Mutational analysis of a nanobody modelled against Pcc1

The site addressed on Pcc1, a protein annotated as a transcription factor from the TACK group of archaea, posed a problem of mixed chemistry. Across its helices, strands and a loop, aromatic and aliphatic side chains lay among charged residues and backbone polar groups. A binder had to cover the nonpolar surface without leaving the polar groups stranded. All structures and effects on binding described here were computed by structure prediction, and none was measured.

The target sequence was: MNYGARIEINFIDDRYAKLVYASLSPDMNFKYETLAASIMLDGNRVICRIDSEDMSKLKGVLNSLLRLLKVISDLSVV

The starting nanobody, of 114 residues, was: QVQLVESGGGLVQVGGSLRLSCVVSGSGVSFGRVGWYRQAPGKRREMVADILIAGFAFYAGSVKGRFTISRDNAKKTSYLQMNNVKPEDTGVYYCRLVSSGDYWGQGTQVTVSS

Computed backbone of the complex, before any changes:
């Protein structure tokens, strides 16, 4: 694939990292010919990878990720 | 007890249009990522379109520019608008929900006639 992004999110709270991982997993776990996304949980880290044939698809998935992170953050008002 | 029910399939003329629907019902499941797949006779099931929870959509090259996937989160429903259909679009169309689990509908037949 021509383009890639790696997003690492570090949390102080391991339990919150696990919640974020579970919430993002449906949107960040697929592999198609021209677009792929993966997600890993490593302790207090959530690591996302996006690989794409073109920049437009990369931006699309990245923007979707950020929108979901905002929703998760808004619901976690502690 | 998650159910995915596809509807809207049928006979359509070459160059015509058809709109498929996938309604997700059942308790305990969120309306996650939705994919539409198709399987023609004698062929493998292939991805047609996918729409992420936040609404980003992408398509197989064979349908790009002709098909549009959408979602209505309030109704827990995904739509596949099929325009300018071709004979190779004939097949059984399945909706897939990826959420806390991985769920499939029973499929709806689309037949493109000349």
């Amino acid at each position: 694939m021509n383009y890639g992004a790696r997003i690492e999110i570090n949390f102080i709270d391991d339990r919150y990292a696990k919640l974020v991982y579970a919430s993002l997993s449906p949107d960040m776990n697929f592999k198609y010919e021209t677009l792929a996304a993966s997600i890993m949980l490593d302790g207090n880290r959530v690591i996302c990878r996006i690989d794409s044939e073109d920049m437009s698809k990369l931006k699309g998935v990245l923007n979707s990720l950020l929108r979901l992170l905002k929703v998760i953050s808004d619901l976690s008002v502690v | 007890q998650v159910q995915l029910v596809e509807s809207g399939g049928g006979l359509v003329q070459v160059g015509g249009s058809l709109r498929l629907s996938c309604v997700v019902s059942g308790s305990g499941v969120s309306f996650g990522r939705v994919g539409w797949y198709r399987q023609a006779p004698g062929k493998r099931r292939e991805m047609v379109a996918d729409i992420l929870i936040a609404g980003f959509a992408f398509y197989a090259g064979s349908v790009k520019g002709r098909f549009t996937i959408s979602r209505d989160n309030a109704k827990k429903t995904s739509y596949l608008q099929m325009n300018n259909v071709k004979p190779e679009d004939t097949g059984v169309y399945y909706c897939r929900l990826v959420s806390s689990g991985d769920y499939w509908g029973q499929g709806t037949q689309v037949t493109v006639s000349s």

Residues were numbered sequentially along each chain, not by an antibody scheme. In the starting model, binder R33 in CDR1 hydrogen-bonded to the backbone of target P26 and N29 and lay against P26 and F30. Target Y32 formed hydrogen bonds with binder R33, framework Y37 and D50 of CDR2, and also touched framework M47. The CDR2 residues L52, I53, A54, F56 and F58 spread over the neighbouring surface, while V98 in CDR3 met target P26. Each variant was made from the best design so far, termed the reference, and compared with it. All mutations were in the binder.

The R33Y/D50E variant gave a large predicted loss, and no reliable binding arrangement was found. Both original residues had hydrogen-bonded to target Y32. Tyrosine lacks the multiple donors with which arginine also reached the target backbone, and glutamate carries its carboxylate farther out than aspartate. Either change could have disturbed this network.

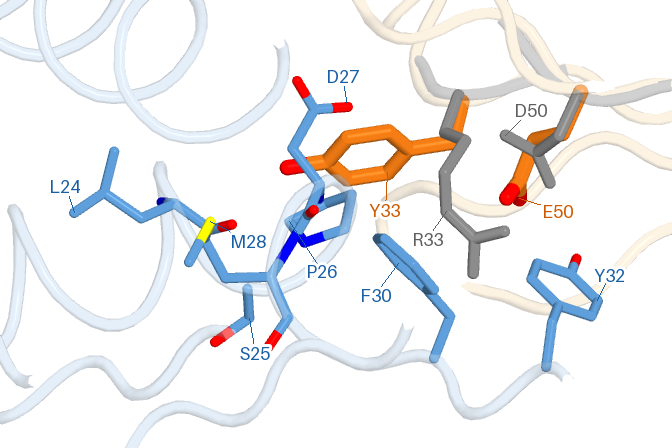
R33Y/D50E laid onto the reference pose near target P26, F30 and Y32, with old side chains in gray, new ones in orange and target residues in blue. Each close-up shows one of several predicted models, with close polar atoms joined by dashes; some don't hold up in repeat predictions, and the text doesn't count them.

With R96G in CDR3, predicted affinity fell sharply and the complex could not be placed with confidence. R96 had only grazed target Y32, so its contacts did not explain the effect. It may have supported the binder's own structure, which a flexible glycine would do poorly.

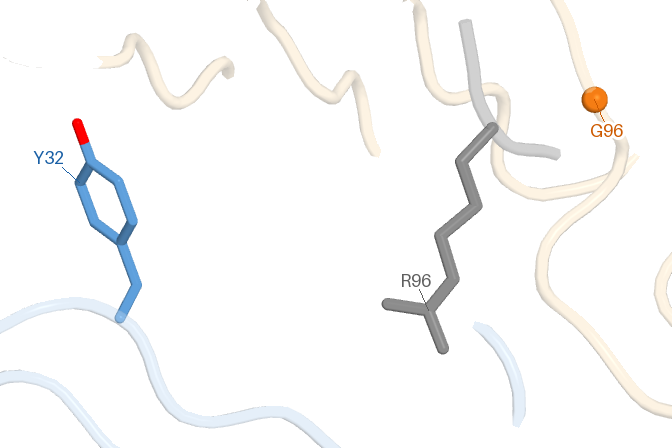
R96G beside target Y32.

A54L in CDR2 was computed to be strongly unfavorable. Alanine had rested against target S64 and R67, whereas the leucine variant had no dependable pose. The larger side chain was apparently not accommodated in this background, although no contacts were available to show why.

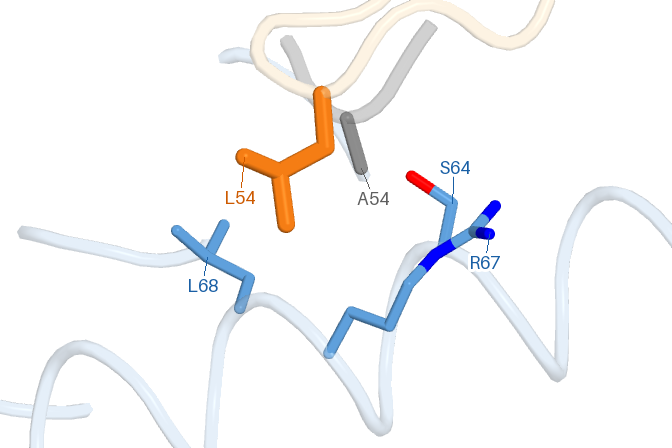
A54L with target S64, R67 and L68.

F56Y/F58I, also in CDR2, came out ahead in the prediction and became the reference. Y56 kept the contacts of phenylalanine with target G60 and V61 but gave up K57. I58 still met target F30 and L35 but no longer Y32. The gain therefore came without added partners at either position. Isoleucine may have fitted the nonpolar patch more neatly, or the tyrosine hydroxyl may have suited a partly exposed location, but neither mutation was tested alone.

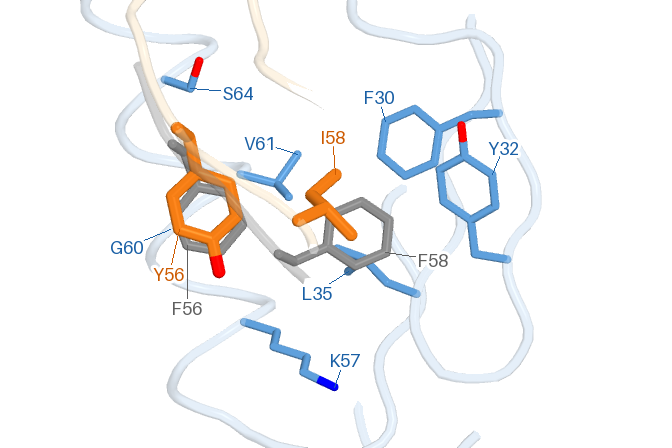
F56Y/F58I among target F30, Y32, L35, K57, G60 and V61.

The Y56R/S99K variant produced a large predicted loss and lacked a credible pose. Y56 had covered target G60 and V61, while S99 in CDR3 had only brushed P26. Exchanging a flat ring for a flexible cation near target K57 was a plausible cause, but the added lysine could also have contributed.

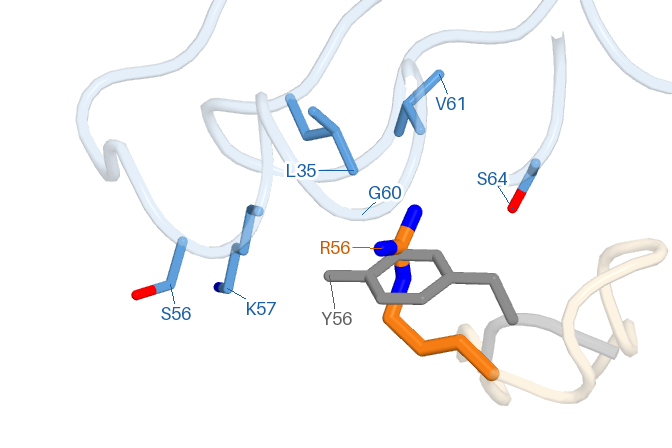
Y56R near target K57, G60 and V61.

Predicted affinity fell with A54N, though less severely. The steady contact of alanine with target S64 and R67 gave way to glancing contacts with those residues and D27. The polar amide seemed to find no hydrogen bond that would repay its removal from water.

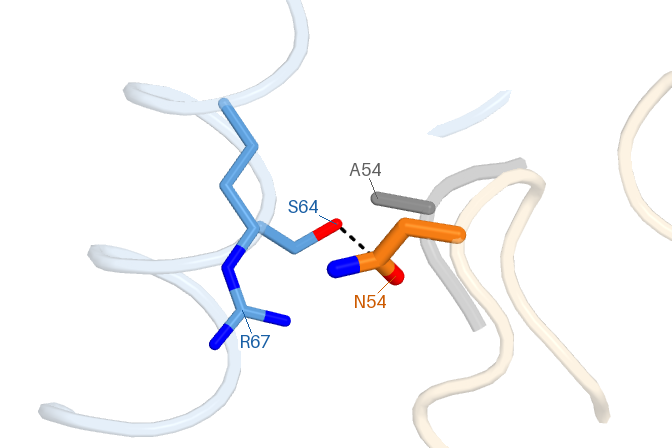
A54N beside target S64 and R67.

S99T left the prediction essentially unchanged, and the reference was retained. Threonine, like serine, made only marginal contact with target P26, as expected of a conservative change at the edge of the interface. Binder A54 lost its contact with target R67 without evident cost.

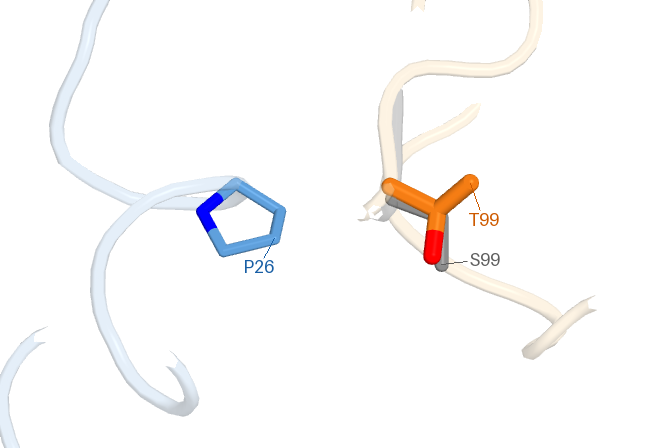
S99T next to target P26.

The I58G variant came out far behind in the prediction, with no well-defined complex. Glycine removed the side chain that had covered target F30 and L35. This probably left the nonpolar patch unfilled and may also have loosened the binder's backbone.

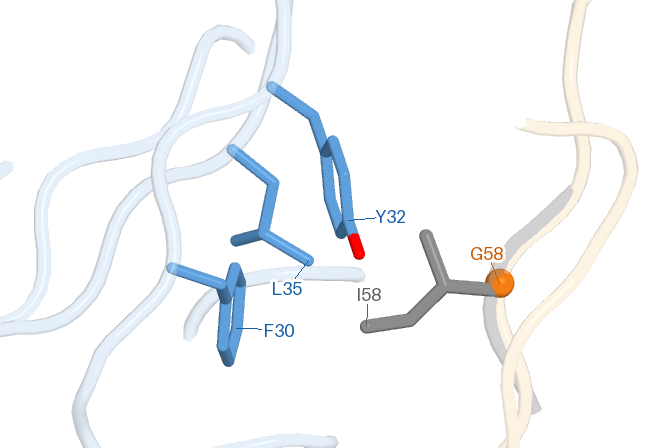
I58G laid onto the reference pose, facing target F30, Y32 and L35.

D50Y was computed to be highly unfavorable. Aspartate had touched and hydrogen-bonded to target Y32, but tyrosine held no stable contact with the target. Binder R33 and Y37 also lost their hydrogen bonds to Y32, and R33 parted from F30. New contacts of binder L52 with target F30 and of I53 with P26, along with a backbone hydrogen bond from A54 to D27, did not compensate. The bulky ring appeared to have broken up the network around Y32.

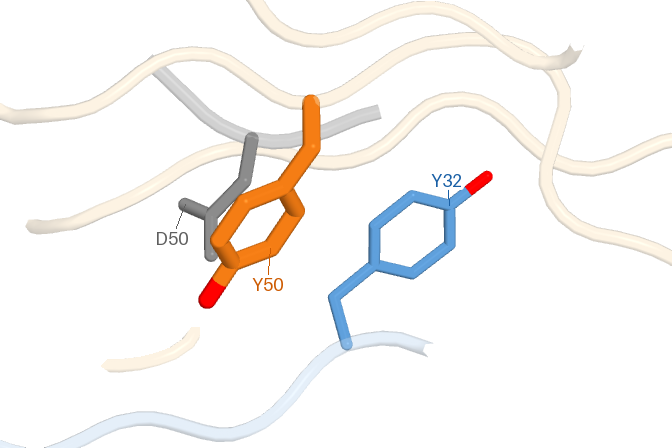
D50Y beside target Y32.

For I58K, the predicted loss was large and the binder's placement uncertain. Lysine is long enough to reach target F30 and L35, but it would bring a charge to a surface that isoleucine had covered with hydrocarbon. Together with the glycine result, this suggested that position 58 needed nonpolar bulk.

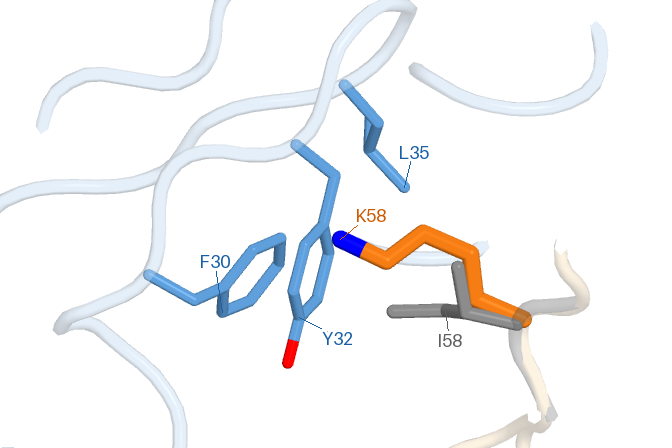
I58K laid onto the reference pose near target F30, Y32 and L35.

I53K/A54E lowered predicted affinity steeply. I53 had contacted target D27 and L68 and made a backbone hydrogen bond to D27, while A54 had met S64 and R67. On paper, the new charges might have paired with target D27 and R67. Instead the binder shifted, and neither new residue kept a steady contact. Nearby opposite charges were apparently no substitute for nonpolar fit, though the two mutations could not be assessed separately.

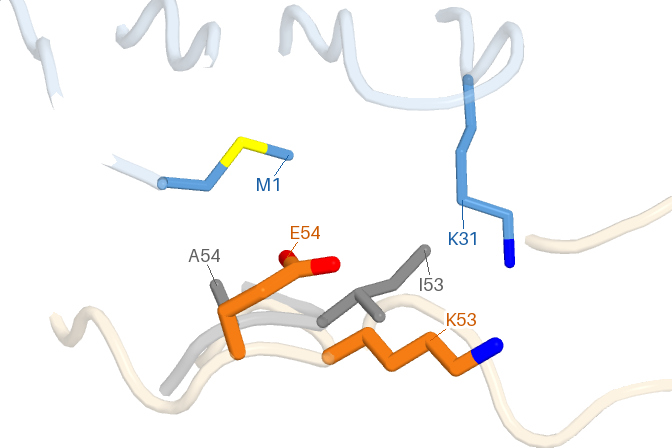
I53K/A54E with the old binder laid onto the new pose, showing target M1 and K31.

A large predicted loss followed from D50V. Valine still lay against target Y32 but could not hydrogen-bond to it. Because contact survived with a side chain of similar size, this variant pointed to the polar interaction as the main contribution of D50.

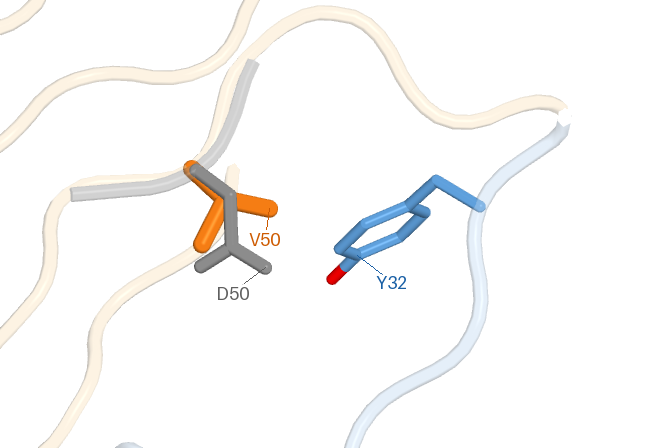
D50V against target Y32.

R33W fell far behind the reference in the prediction, and its docking was unresolved. Tryptophan offers ample surface for target P26 and F30, but its rigid ring has a single donor. It probably could not reproduce the bonds of arginine to both the target backbone and Y32.

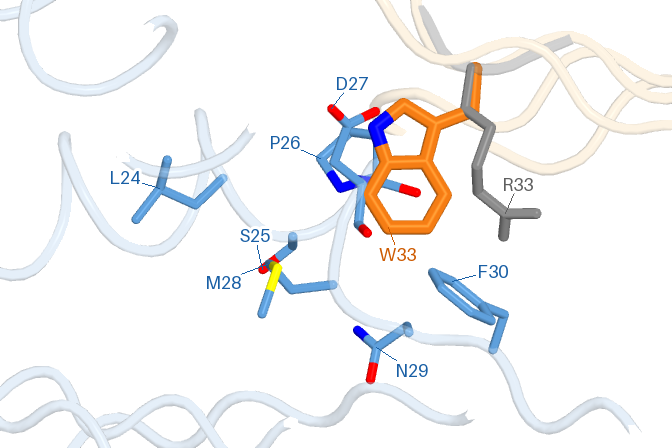
R33W laid onto the reference pose near target P26, N29 and F30.

The D50I/L52R variant was computed to be very unfavorable and yielded no trustworthy pose. L52 had lain against target D27, with which arginine might in principle have formed a salt bridge. However, isoleucine at position 50 removed the same hydrogen-bonding group as valine had. That alone could have accounted for the loss, leaving the effect of L52R unknown.

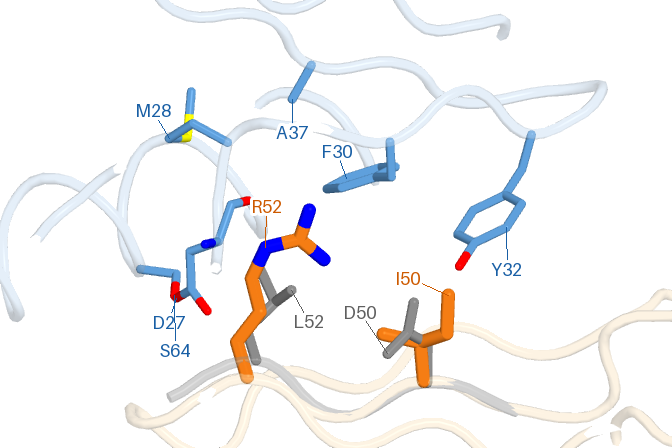
D50I/L52R laid onto the reference pose near target D27, F30 and Y32.

A54L, now made in the F56Y/F58I background, gave a predicted gain and became the reference. Where alanine had met target S64 and R67, leucine reached R67 and L68, and binder I53 gave up its own contact with L68. Leucine suits both another leucine and the aliphatic stem of an arginine. Yet the same mutation had been strongly unfavorable alongside F56 and F58. The changes at 56 and 58 may have let CDR2 settle differently, although the contacts did not establish this.

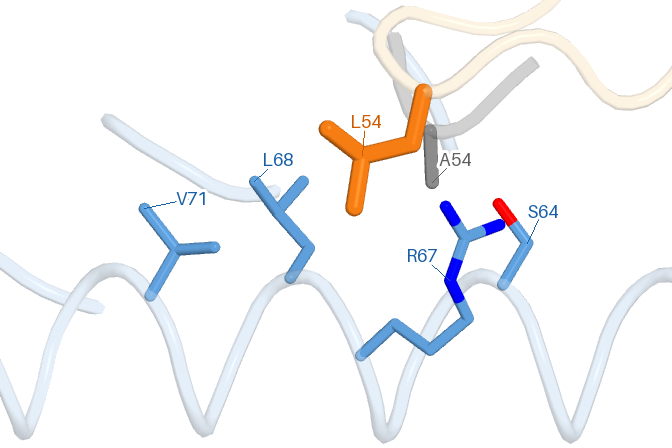
A54L among target S64, R67, L68 and V71.

With R33T/Y56H, predicted affinity dropped markedly and no convincing complex emerged. Threonine was presumably too short to replace arginine at target P26, N29 and Y32, and histidine offered a smaller, more polar ring to G60 and V61. The loss agreed with the earlier R33 replacements, but could not be assigned to that position alone.

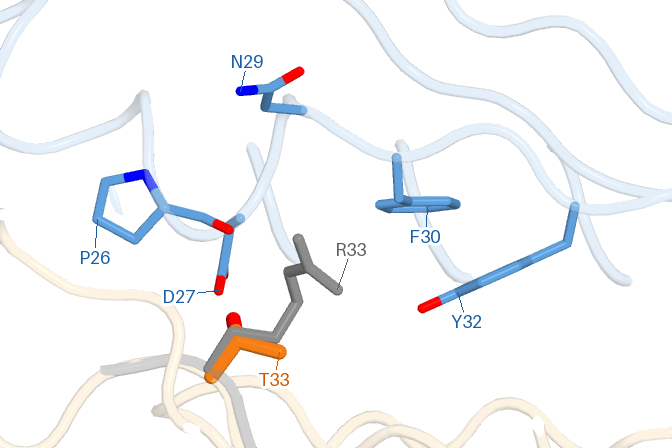
R33T laid onto the reference pose near target P26, N29, F30 and Y32.

The best design overall carried A54L/F56Y/F58I, all in CDR2. It came out far ahead of the starting nanobody in the prediction, and its interface was modelled with confidence.

Its sequence was: QVQLVESGGGLVQVGGSLRLSCVVSGSGVSFGRVGWYRQAPGKRREMVADILILGYAIYAGSVKGRFTISRDNAKKTSYLQMNNVKPEDTGVYYCRLVSSGDYWGQGTQVTVSS

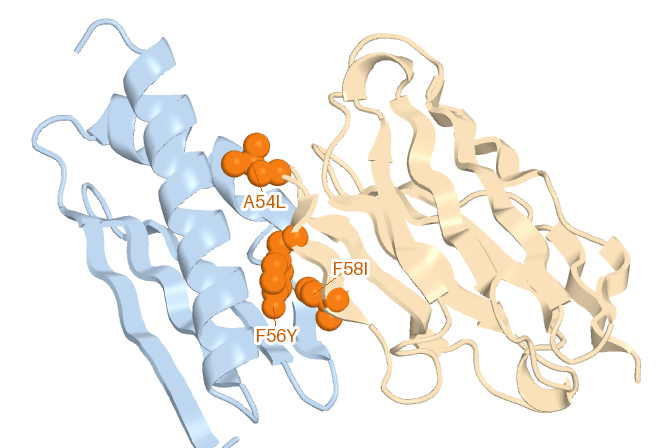
The final complex, with the target in pale blue, the binder in pale orange and the side chains at 54, 56 and 58 as orange spheres.

Overall, the predictions favored a fixed polar core with a closely fitted nonpolar surround. The core called for arginine at binder position 33, bonding to target Y32 and the backbone of P26 and N29, and aspartate at 50, bonding to Y32. Binder Y37, M47 and V98 also contributed contacts but were never varied, and R96 was best retained despite its slight contact. Around the core, the predictions favored isoleucine at 58 for target F30 and L35, paired with tyrosine at 56 over G60 and V61. L52 and I53 remained against target D27, and leucine at 54 suited R67 and L68 only once positions 56 and 58 had changed. The predictions argued against replacing R33 or D50, placing glycine at 58 or 96, putting a polar amide at 54, or introducing charge along the nonpolar face of CDR2.